# Mutating a minibinder against a Nocardia terpenica oxidoreductase

The target was an SgcJ/EcaC family oxidoreductase from Nocardia terpenica, or possibly one domain of it: MTSSTRSSALSAEEAVRDVLDRAMTAWANNDPDGFTACYADEVSVVLTGGAYHRTKSQVHDYMASGFAGPMKGSKGIDRPESIRILGDDAAIVISLSGFQLPDESTVPEGRLRRATWVLVKQRGEWKITSYHNCPLN

The starting design was a helical minibinder of 94 residues: SKEFKELIKKLSKVMGISPDELFEKAEKIAKILDENGDSEEGIEKIAQEILEFLKKNGQNNVSFDDLKFIIQMFSGADPEDVAAAIIKFVLRKN

Structure prediction before any mutation:
């Protein structure tokens, strides 16, 4: 492992964390535009219950619907447990994740998830291209 | 749980039905959710069942899409947590 390779991985890791932080900030603002600005145009977002979103626009509409209704005032919680940079332009993040409704001070234990985020670097910018999670229990 | 029973009391008062009747319905839905709650078709069936119960009991400010969203977003959670989220959402609409 060269010093240059290690330094690039640390810079990429910081950029990847920034993307997820911006996405969670947008969630906390209930801002579907800001949330999906973190996503690539084509995605694979797989949610429990059979939902499969293939475009940024589909993710946007899903989140917008939530923020207009049952997810109003909620915030997303994402705590990266590992970040793996793959070559120059891909990353896999494993996170402990969940969300809080307005009346909650923590994510209830029964709603904790372990999530996989996949990000790609496109034209100098890291973007989310895939998401999947499963229950922690 | 104690917190869930308090939510049942609050919603039953708003709906004008007994807490026992609401609790019985919640238990029935929880069983259906355990059996069917991991597919889109099952989630839609559950959402429709809840919607019809709410409308029958005077709660007309909650949509099928909102119920489906909650069930999907809470997928894999304990059925009591899903029920609590739905009750809180309905109460918020009142």
């Amino acid at each position: 492992m060269t010093s240059s390779t290690r330094s690039s991985a640390l810079s990429a890791e910081e950029a990847v964390r920034d993307v997820l932080d911006r996405a969670m900030t947008a969630w906390a603002n209930n801002d579907p535009d800001g949330f999906t600005a973190c996503y690539a145009d084509e995605v694979s977002v797989v949610l429990t219950g059979g939902a499969y979103h293939r475009t940024k626009s589909q993710v946007h509409d899903y989140m917008a619907s939530g923020f207009a209704g049952p997810m109003k005032g909620s915030k997303g919680i994402d705590r990266p447990e590992s970040i793996r940079i793959l070559g120059d332009d891909a990353a896999i993040v494993i996170s402990l994740s969940g969300f809080q409704l307005p009346d909650e001070s923590t994510v209830p234990e029964g709603r904790l998830r372990r999530a996989t985020w996949v990000l790609v670097k496109q034209r100098g910018e890291w973007k989310i291209t895939s998401y999947h999670n499963c229950p922690l229990n | 749980s104690k917190e869930f029973k308090e939510l049942i009391k609050k919603l039953s008062k708003v709906m004008g039905i007994s807490p026992d009747e609401l609790f019985e319905k919640a238990e029935k839905i929880a069983k259906i959710l355990d059996e069917n709650g991991d597919s889109e078709e099952g989630i839609e069936k559950i959402a429709q069942e809840i919607l019809e119960f709410l409308k029958k009991n005077g709660q007309n400010n909650v949509s099928f899409d909102d119920l489906k969203f909650i069930i999907q977003m809470f997928s894999g959670a304990d059925p009591e947590d899903v029920a609590a989220a739905i009750i809180k959402f309905v109460l918020r609409k009142n």

The site on the target combined hydrophobic side chains, including Tyr62, Pro70, Met71, Phe99 and Leu101, with accessible backbone around Thr48 and Gly49 and the charged residues Asp103, Glu104, Arg111 and Arg113. The binder met it mainly through helix 4, which carried Phe69, Ile70, Met73 and Phe74. Ser75 in the following loop and Lys88, Phe89 and Arg92 in helix 5 extended the contact.

All structures and outcomes here are computed predictions, and none has been tested in an experiment.

## p.Ile70Phe/p.Gln72Met/p.Phe74Ala

Placed in the starting design, p.Ile70Phe/p.Gln72Met/p.Phe74Ala shifted predicted binding sharply for the worse. Binder Ile70 had rested on target Pro70, Gln72 had grazed the target around Thr48 and Tyr62, and Phe74 had covered target Phe99, Leu101 and Arg111. The mutant could not be placed reliably on the target. Removing a ring without filling its space may have hurt, but the other mutations could also be responsible.

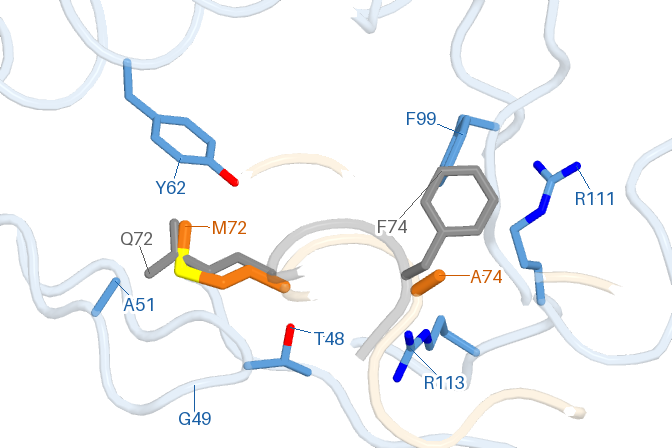
The p.Phe74Ala and p.Gln72Met mutations, with old side chains gray, new ones orange and target residues, including Thr48, Tyr62, Phe99 and Arg111, blue. These views use one predicted model apiece and draw its polar contacts as dashes; only those that persist from model to model count as bonds in the text.

## p.Lys25Gln

After p.Lys25Gln, the predicted affinity was about the same. Neither side chain at this helix 2 position made lasting contact with the target, which probably explains the indifference. Elsewhere, binder Gln72 gained a backbone hydrogen bond to target Thr48, while binder Phe74 lost touch with target Leu101. The mutation was not kept.

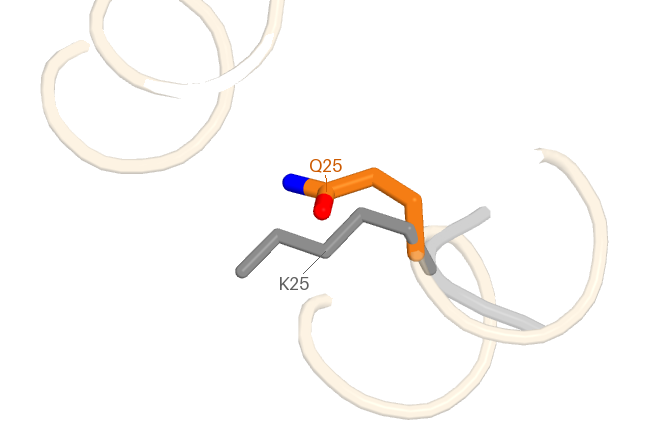
The p.Lys25Gln mutation, with no target residue near enough to draw.

## p.Phe69Trp/p.Ser75Ala/p.Ala84Ile

With p.Phe69Trp/p.Ser75Ala/p.Ala84Ile, the modelled complex seemed more loosely bound. Binder Trp69 kept the old ring's contacts with target Tyr62, Gly66, Pro70 and Met71, adding hydrogen bonds to target Ser65 and the Tyr62 backbone. Binder Ala75 made the same contacts as serine, and position 84 stayed out of the interface.

However, binder Ile43, Met73 and Phe74 lost contact with target Gly49, Met71 and Leu101, respectively. Those losses may have outweighed the local gains, though they could not be traced to one mutation.

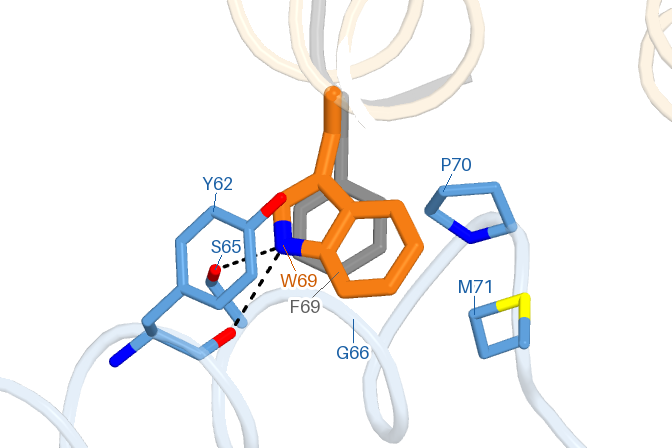
The p.Phe69Trp mutation beside target Tyr62, Ser65, Gly66, Pro70 and Met71.

## p.Asp78Ser

Introducing p.Asp78Ser left predicted binding roughly where it was. This binder loop aspartate had only brushed target Gly110, and serine made no persistent contact, so the charge apparently contributed little. The starting design remained the running best.

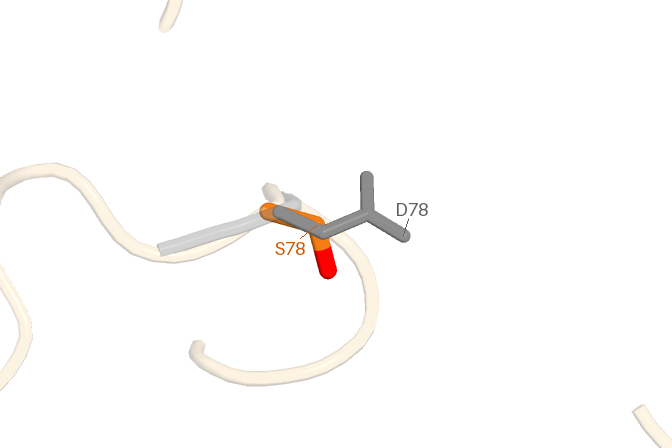
The p.Asp78Ser mutation, with no target residue close enough to appear.

## p.Glu40Arg/p.Met73Asp/p.Asp81Tyr

After p.Glu40Arg/p.Met73Asp/p.Asp81Tyr, the expected affinity was far lower, and no dependable bound arrangement emerged. Binder Glu40 and Asp81 had made little or no contact, whereas Met73 had nestled among target Tyr62, Met71 and Phe99. Burying a carboxylate among hydrophobic groups strips away its water without compensation, making Asp73 the likeliest culprit, although it was not tested alone.

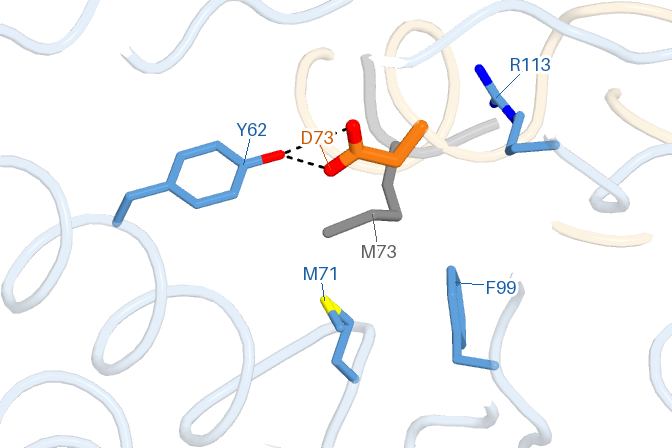
The p.Met73Asp mutation with target Tyr62, Met71, Phe99 and Arg113.

## p.Asp66Asn/p.Met73Phe/p.Ala77Ser

With p.Asp66Asn/p.Met73Phe/p.Ala77Ser, the modelled complex seemed more tightly bound. Binder Phe73 kept methionine's partners and also reached target Trp27, suggesting that a ring suited this largely aromatic pocket. Binder Ser77 formed a hydrogen bond with target Gly110, backbone to backbone, while Asn66 touched target Pro70 more lightly than aspartate had.

Binder Gln72 also settled against target Tyr62, hydrogen bonding to it and to the Thr48 backbone, although binder Ile43 and Ser75 lost some packing. No mutation could claim sole credit, and all three were carried into the new running best.

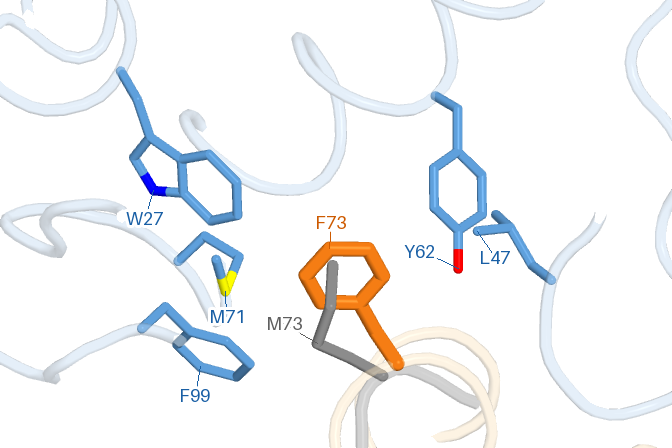
The p.Met73Phe mutation among target Trp27, Leu47, Tyr62, Met71 and Phe99.

## p.Ile43Leu/p.Phe89Asp/p.Arg92Pro

In the running best, p.Ile43Leu/p.Phe89Asp/p.Arg92Pro caused a large unfavorable shift in predicted binding. Binder position 43 stayed marginal. Binder Phe89 had lain against target Gly69 and Pro70, which aspartate only skimmed, and Pro92 lost arginine's hydrogen bond to the target Gly69 backbone. Helix 5 probably lost its hold on this loop: aspartate offers little nonpolar surface, and proline tends to disrupt helices.

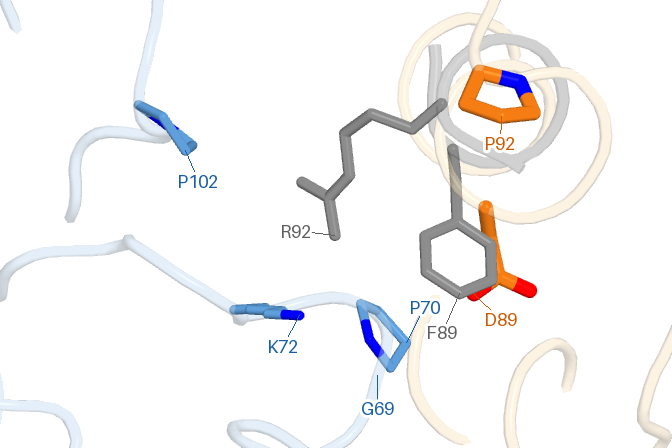
The p.Phe89Asp and p.Arg92Pro mutations near target Gly69, Pro70, Lys72 and Pro102.

## p.Phe74Glu/p.Lys88His/p.Phe89Leu

After p.Phe74Glu/p.Lys88His/p.Phe89Leu, the computed affinity was much lower. Binder Glu74 formed a salt bridge with target Arg111 but gave up contacts with target Pro70, Met71 and Leu101. Binder His88 traded the salt bridge to target Asp103 for contact with Leu101, and Leu89 held target Pro70 but not Gly69. The new charge pair apparently could not repay these losses, which extended to binder Gln72's hydrogen bonds.

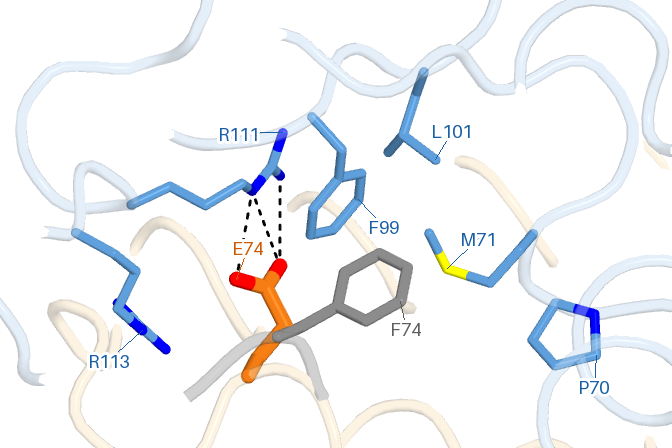
The p.Phe74Glu mutation with target Pro70, Met71, Phe99, Leu101, Arg111 and Arg113.

## p.Ile70Asn/p.Gln72Ile/p.Ser75Tyr

With p.Ile70Asn/p.Gln72Ile/p.Ser75Tyr, the complex was predicted to be far looser, and its geometry was uncertain. In the binder, Asn70 replaced a nonpolar partner for target Pro70, and Ile72 lacked the amide that had bonded to target Thr48 and Tyr62. Tyr75 added bulk where the binder backbone had approached target Arg113. Any of these could have contributed.

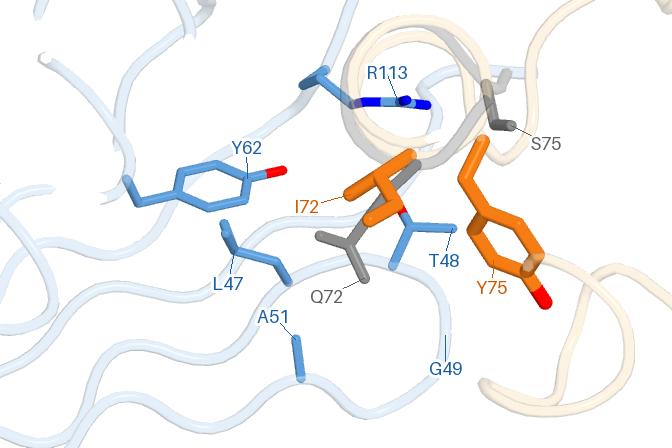
The p.Gln72Ile and p.Ser75Tyr mutations, overlaid on the earlier design's pose, near target Thr48, Gly49, Tyr62 and Arg113.

## p.Asn66Met/p.Gln72Val/p.Lys88Arg

Adding p.Asn66Met/p.Gln72Val/p.Lys88Arg to the running best weakened predicted binding greatly, and the binder moved on the target. Its Met66 leaned on target Pro70, but Val72 retained only contact with target Thr48, without glutamine's hydrogen bonds. Binder Arg88 lost the salt bridge to target Asp103 despite keeping a positive charge. These polar links may have helped hold the binder in position.

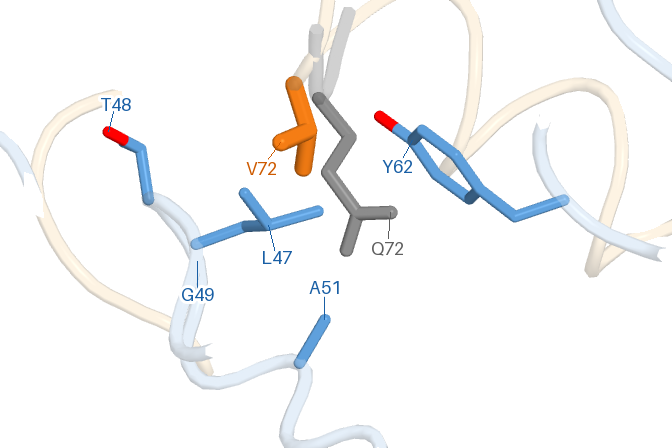
The p.Gln72Val mutation beside target Leu47, Thr48, Gly49, Ala51 and Tyr62.

## p.Asn66Phe

After p.Asn66Phe alone, the predicted affinity fell steeply. Binder Asn66 had only grazed target Gly69 and Pro70, yet the mutant yielded no trustworthy complex. Such light contacts do not explain the drop, though a bulky hydrophobic group may be hard to accommodate at this edge.

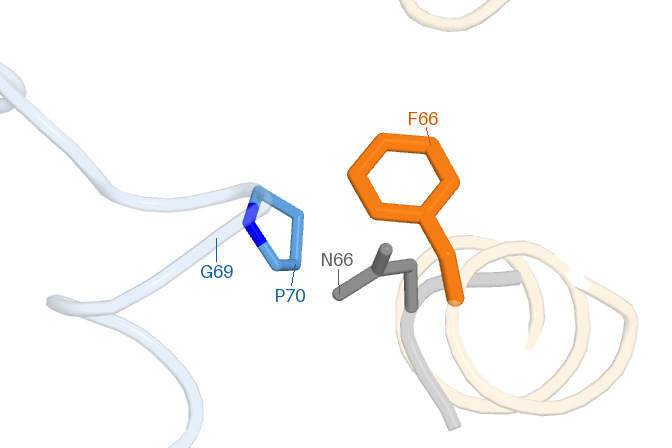
The p.Asn66Phe mutation next to target Gly69 and Pro70.

## p.Phe73Tyr/p.Phe74Val/p.Ser77Asn

With p.Phe73Tyr/p.Phe74Val/p.Ser77Asn, the modelled complex seemed much more loosely bound, with no clear placement for the binder. Its Tyr73 brought a hydroxyl to the position facing target Trp27 and Phe99, Val74 replaced a ring that had reached from target Pro70 to Arg111, and Asn77 altered the loop bonded to target Gly110. A poorer pocket fit and reduced packing are plausible, but their effects could not be separated.

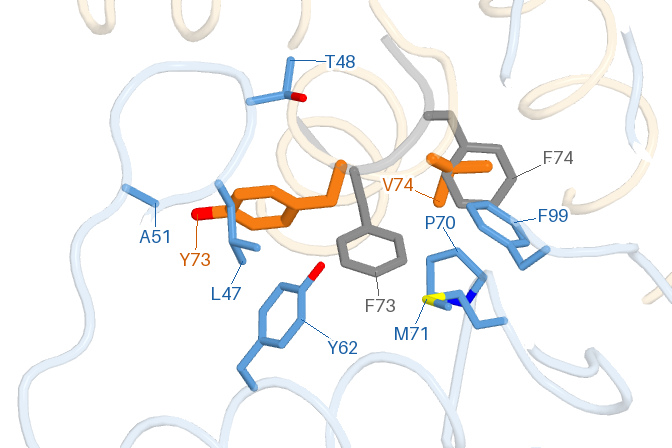
The p.Phe73Tyr and p.Phe74Val mutations with target residues including Tyr62, Pro70, Met71 and Phe99.

## p.Ser75Ala

Placed in the running best, p.Ser75Ala shifted predicted binding favorably and was carried forward. Binder Ala75 kept the backbone hydrogen bond to target Arg113 and gained both packing and a backbone hydrogen bond with target Thr48. Binder Ile43 and Gln72 engaged target Gly49, although Gln72 lost its bond to the target Thr48 backbone and Phe74 withdrew from target Pro70 and Met71.

Removing the hydroxyl probably let the loop sit closer to the target's strand. The same mutation had appeared in an unfavorable triple mutant, a reminder that a group's outcome need not apply to each member.

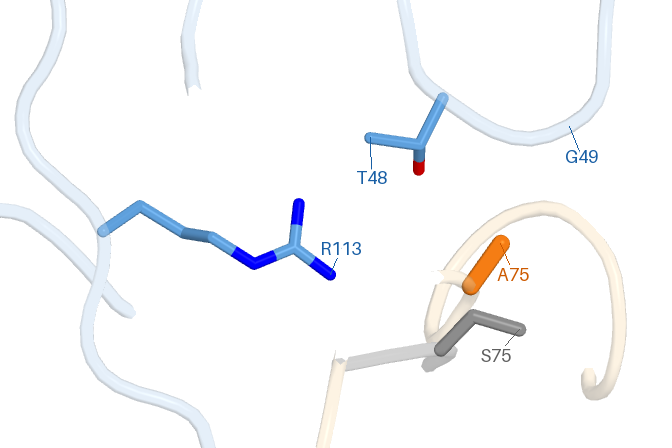
The p.Ser75Ala mutation with target Thr48, Gly49 and Arg113.

## p.Glu40Thr/p.Phe69Val/p.Phe73Tyr

After p.Glu40Thr/p.Phe69Val/p.Phe73Tyr, the expected affinity was far lower. Binder Thr40 gave up only a faint contact. Binder Val69 touched target Ser65 and Pro70 but no longer reached Tyr62, Gly66 or Met71. Binder Tyr73 kept its pocket partners and even hydrogen bonded to the target Tyr62 backbone. That bond presumably could not offset the missing ring at position 69, the cost of burying a hydroxyl, or both.

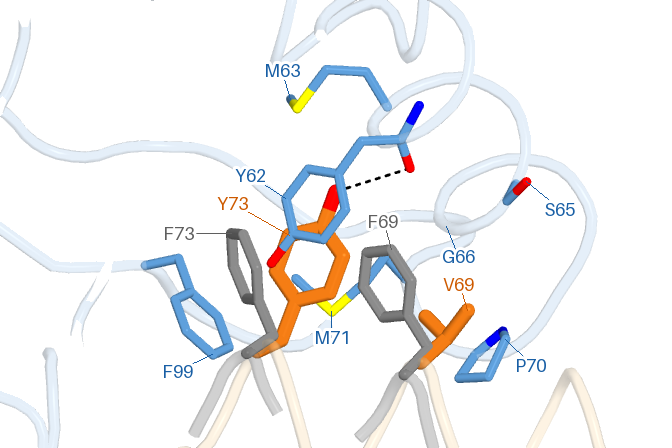
The p.Phe73Tyr and p.Phe69Val mutations near target Tyr62, Ser65, Gly66, Pro70, Met71 and Phe99.

## p.Phe73Trp/p.Lys88Val/p.Arg92Glu

With p.Phe73Trp/p.Lys88Val/p.Arg92Glu, the complex was predicted to be much looser and lacked a convincing structure. Tryptophan may have overfilled the pocket occupied by binder Phe73. The mutant also removed binder Lys88, which had paired with target Asp103 and Glu104, and Arg92, which had bonded to target Gly69. A more negative helix 5 would probably suit those acidic neighbors poorly.

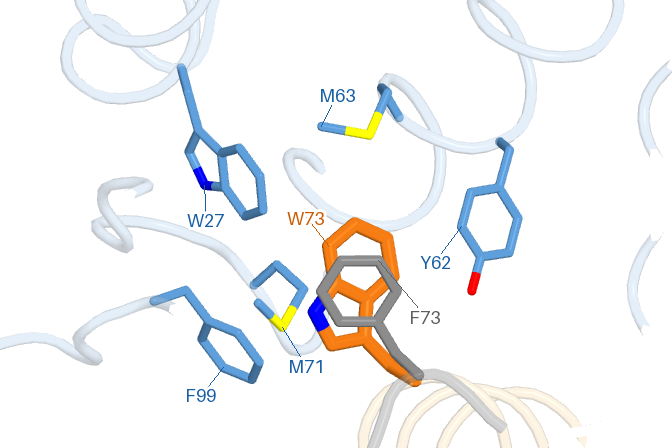
The p.Phe73Trp mutation among target Trp27, Tyr62, Met63, Met71 and Phe99.

## p.Phe69Trp/p.Phe74Thr/p.Ala85Val

In the running best, p.Phe69Trp/p.Phe74Thr/p.Ala85Val improved predicted binding, and all three mutations were kept. Binder Trp69 preserved the old ring's contacts and added a hydrogen bond to the target Tyr62 backbone. Binder Thr74 still touched target Phe99 and bonded through its backbone to Arg113, but released Leu101 and Arg111.

Binder Val85, where alanine had scarcely reached the target, now covered target Phe99, Leu101 and Arg111. Helix 5 thus appeared to take over a job from helix 4, which may explain why losing Phe74 was tolerated here, unlike in mutants that retained Ala85. Binder Asp81 also lost both a salt bridge with target Arg111 and a repulsive approach to Glu104. The individual contributions remained unresolved.

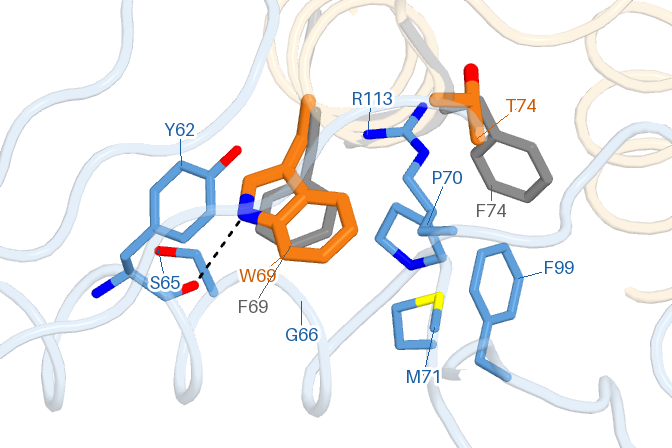
The p.Phe69Trp and p.Phe74Thr mutations with target Tyr62, Gly66, Pro70, Met71, Phe99 and Arg113.

## The resulting design

The overall best carried p.Asp66Asn/p.Phe69Trp/p.Met73Phe/p.Phe74Thr/p.Ser75Ala/p.Ala77Ser/p.Ala85Val. It was predicted to bind far better than the starting design, through a confidently modelled interface.

Final sequence: SKEFKELIKKLSKVMGISPDELFEKAEKIAKILDENGDSEEGIEKIAQEILEFLKKNGQNNVSFDNLKWIIQFTAGSDPEDVAAVIIKFVLRKN

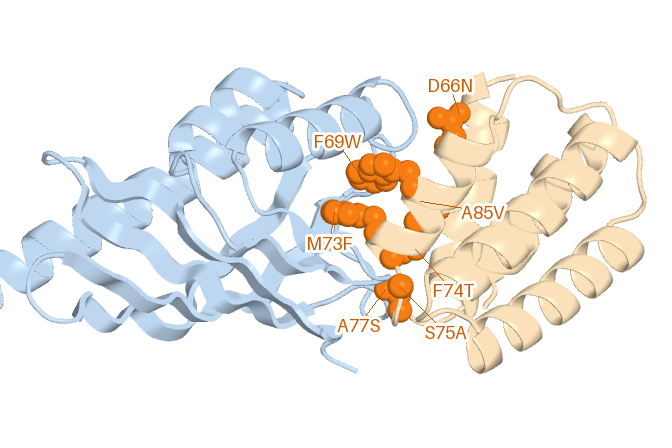
The whole final complex, with the target pale blue, the binder pale orange and side chains that differ from the start as orange spheres.

## What this target wants from a binder

The predictions favored an aromatic core on binder helix 4: phenylalanine at 73 against target Trp27, Tyr62 and Phe99, and a large ring at 69 spanning target Tyr62, Gly66, Pro70 and Met71. Binder Ile70 and Phe89 supplied nonpolar cover for target Pro70. The target's Phe99, Leu101 and Arg111 also seemed to need a hydrophobic partner, either binder Phe74 or, in the best design, Val85 alongside Thr74.

Around that core, the favored binder had glutamine at 72 for hydrogen bonds to target Gly49 and Tyr62, and a small alanine at 75 against target Thr48, the only mutation predicted to help on its own. It also used Ser77 beside target Arg111 and Arg113, Lys88 opposite target Asp103 and Glu104, and Arg92 reaching the target backbone at Pro70.

The predictions argued against phenylalanine at binder position 66. With less certainty, because the mutations came in groups, they also disfavored charge, a hydroxyl or extra bulk at 73, nonpolar replacements at 72, a small side chain at 69, a large one at 75, removing Phe74 without replacing its packing, and giving up the helix 5 contacts at 88, 89 and 92.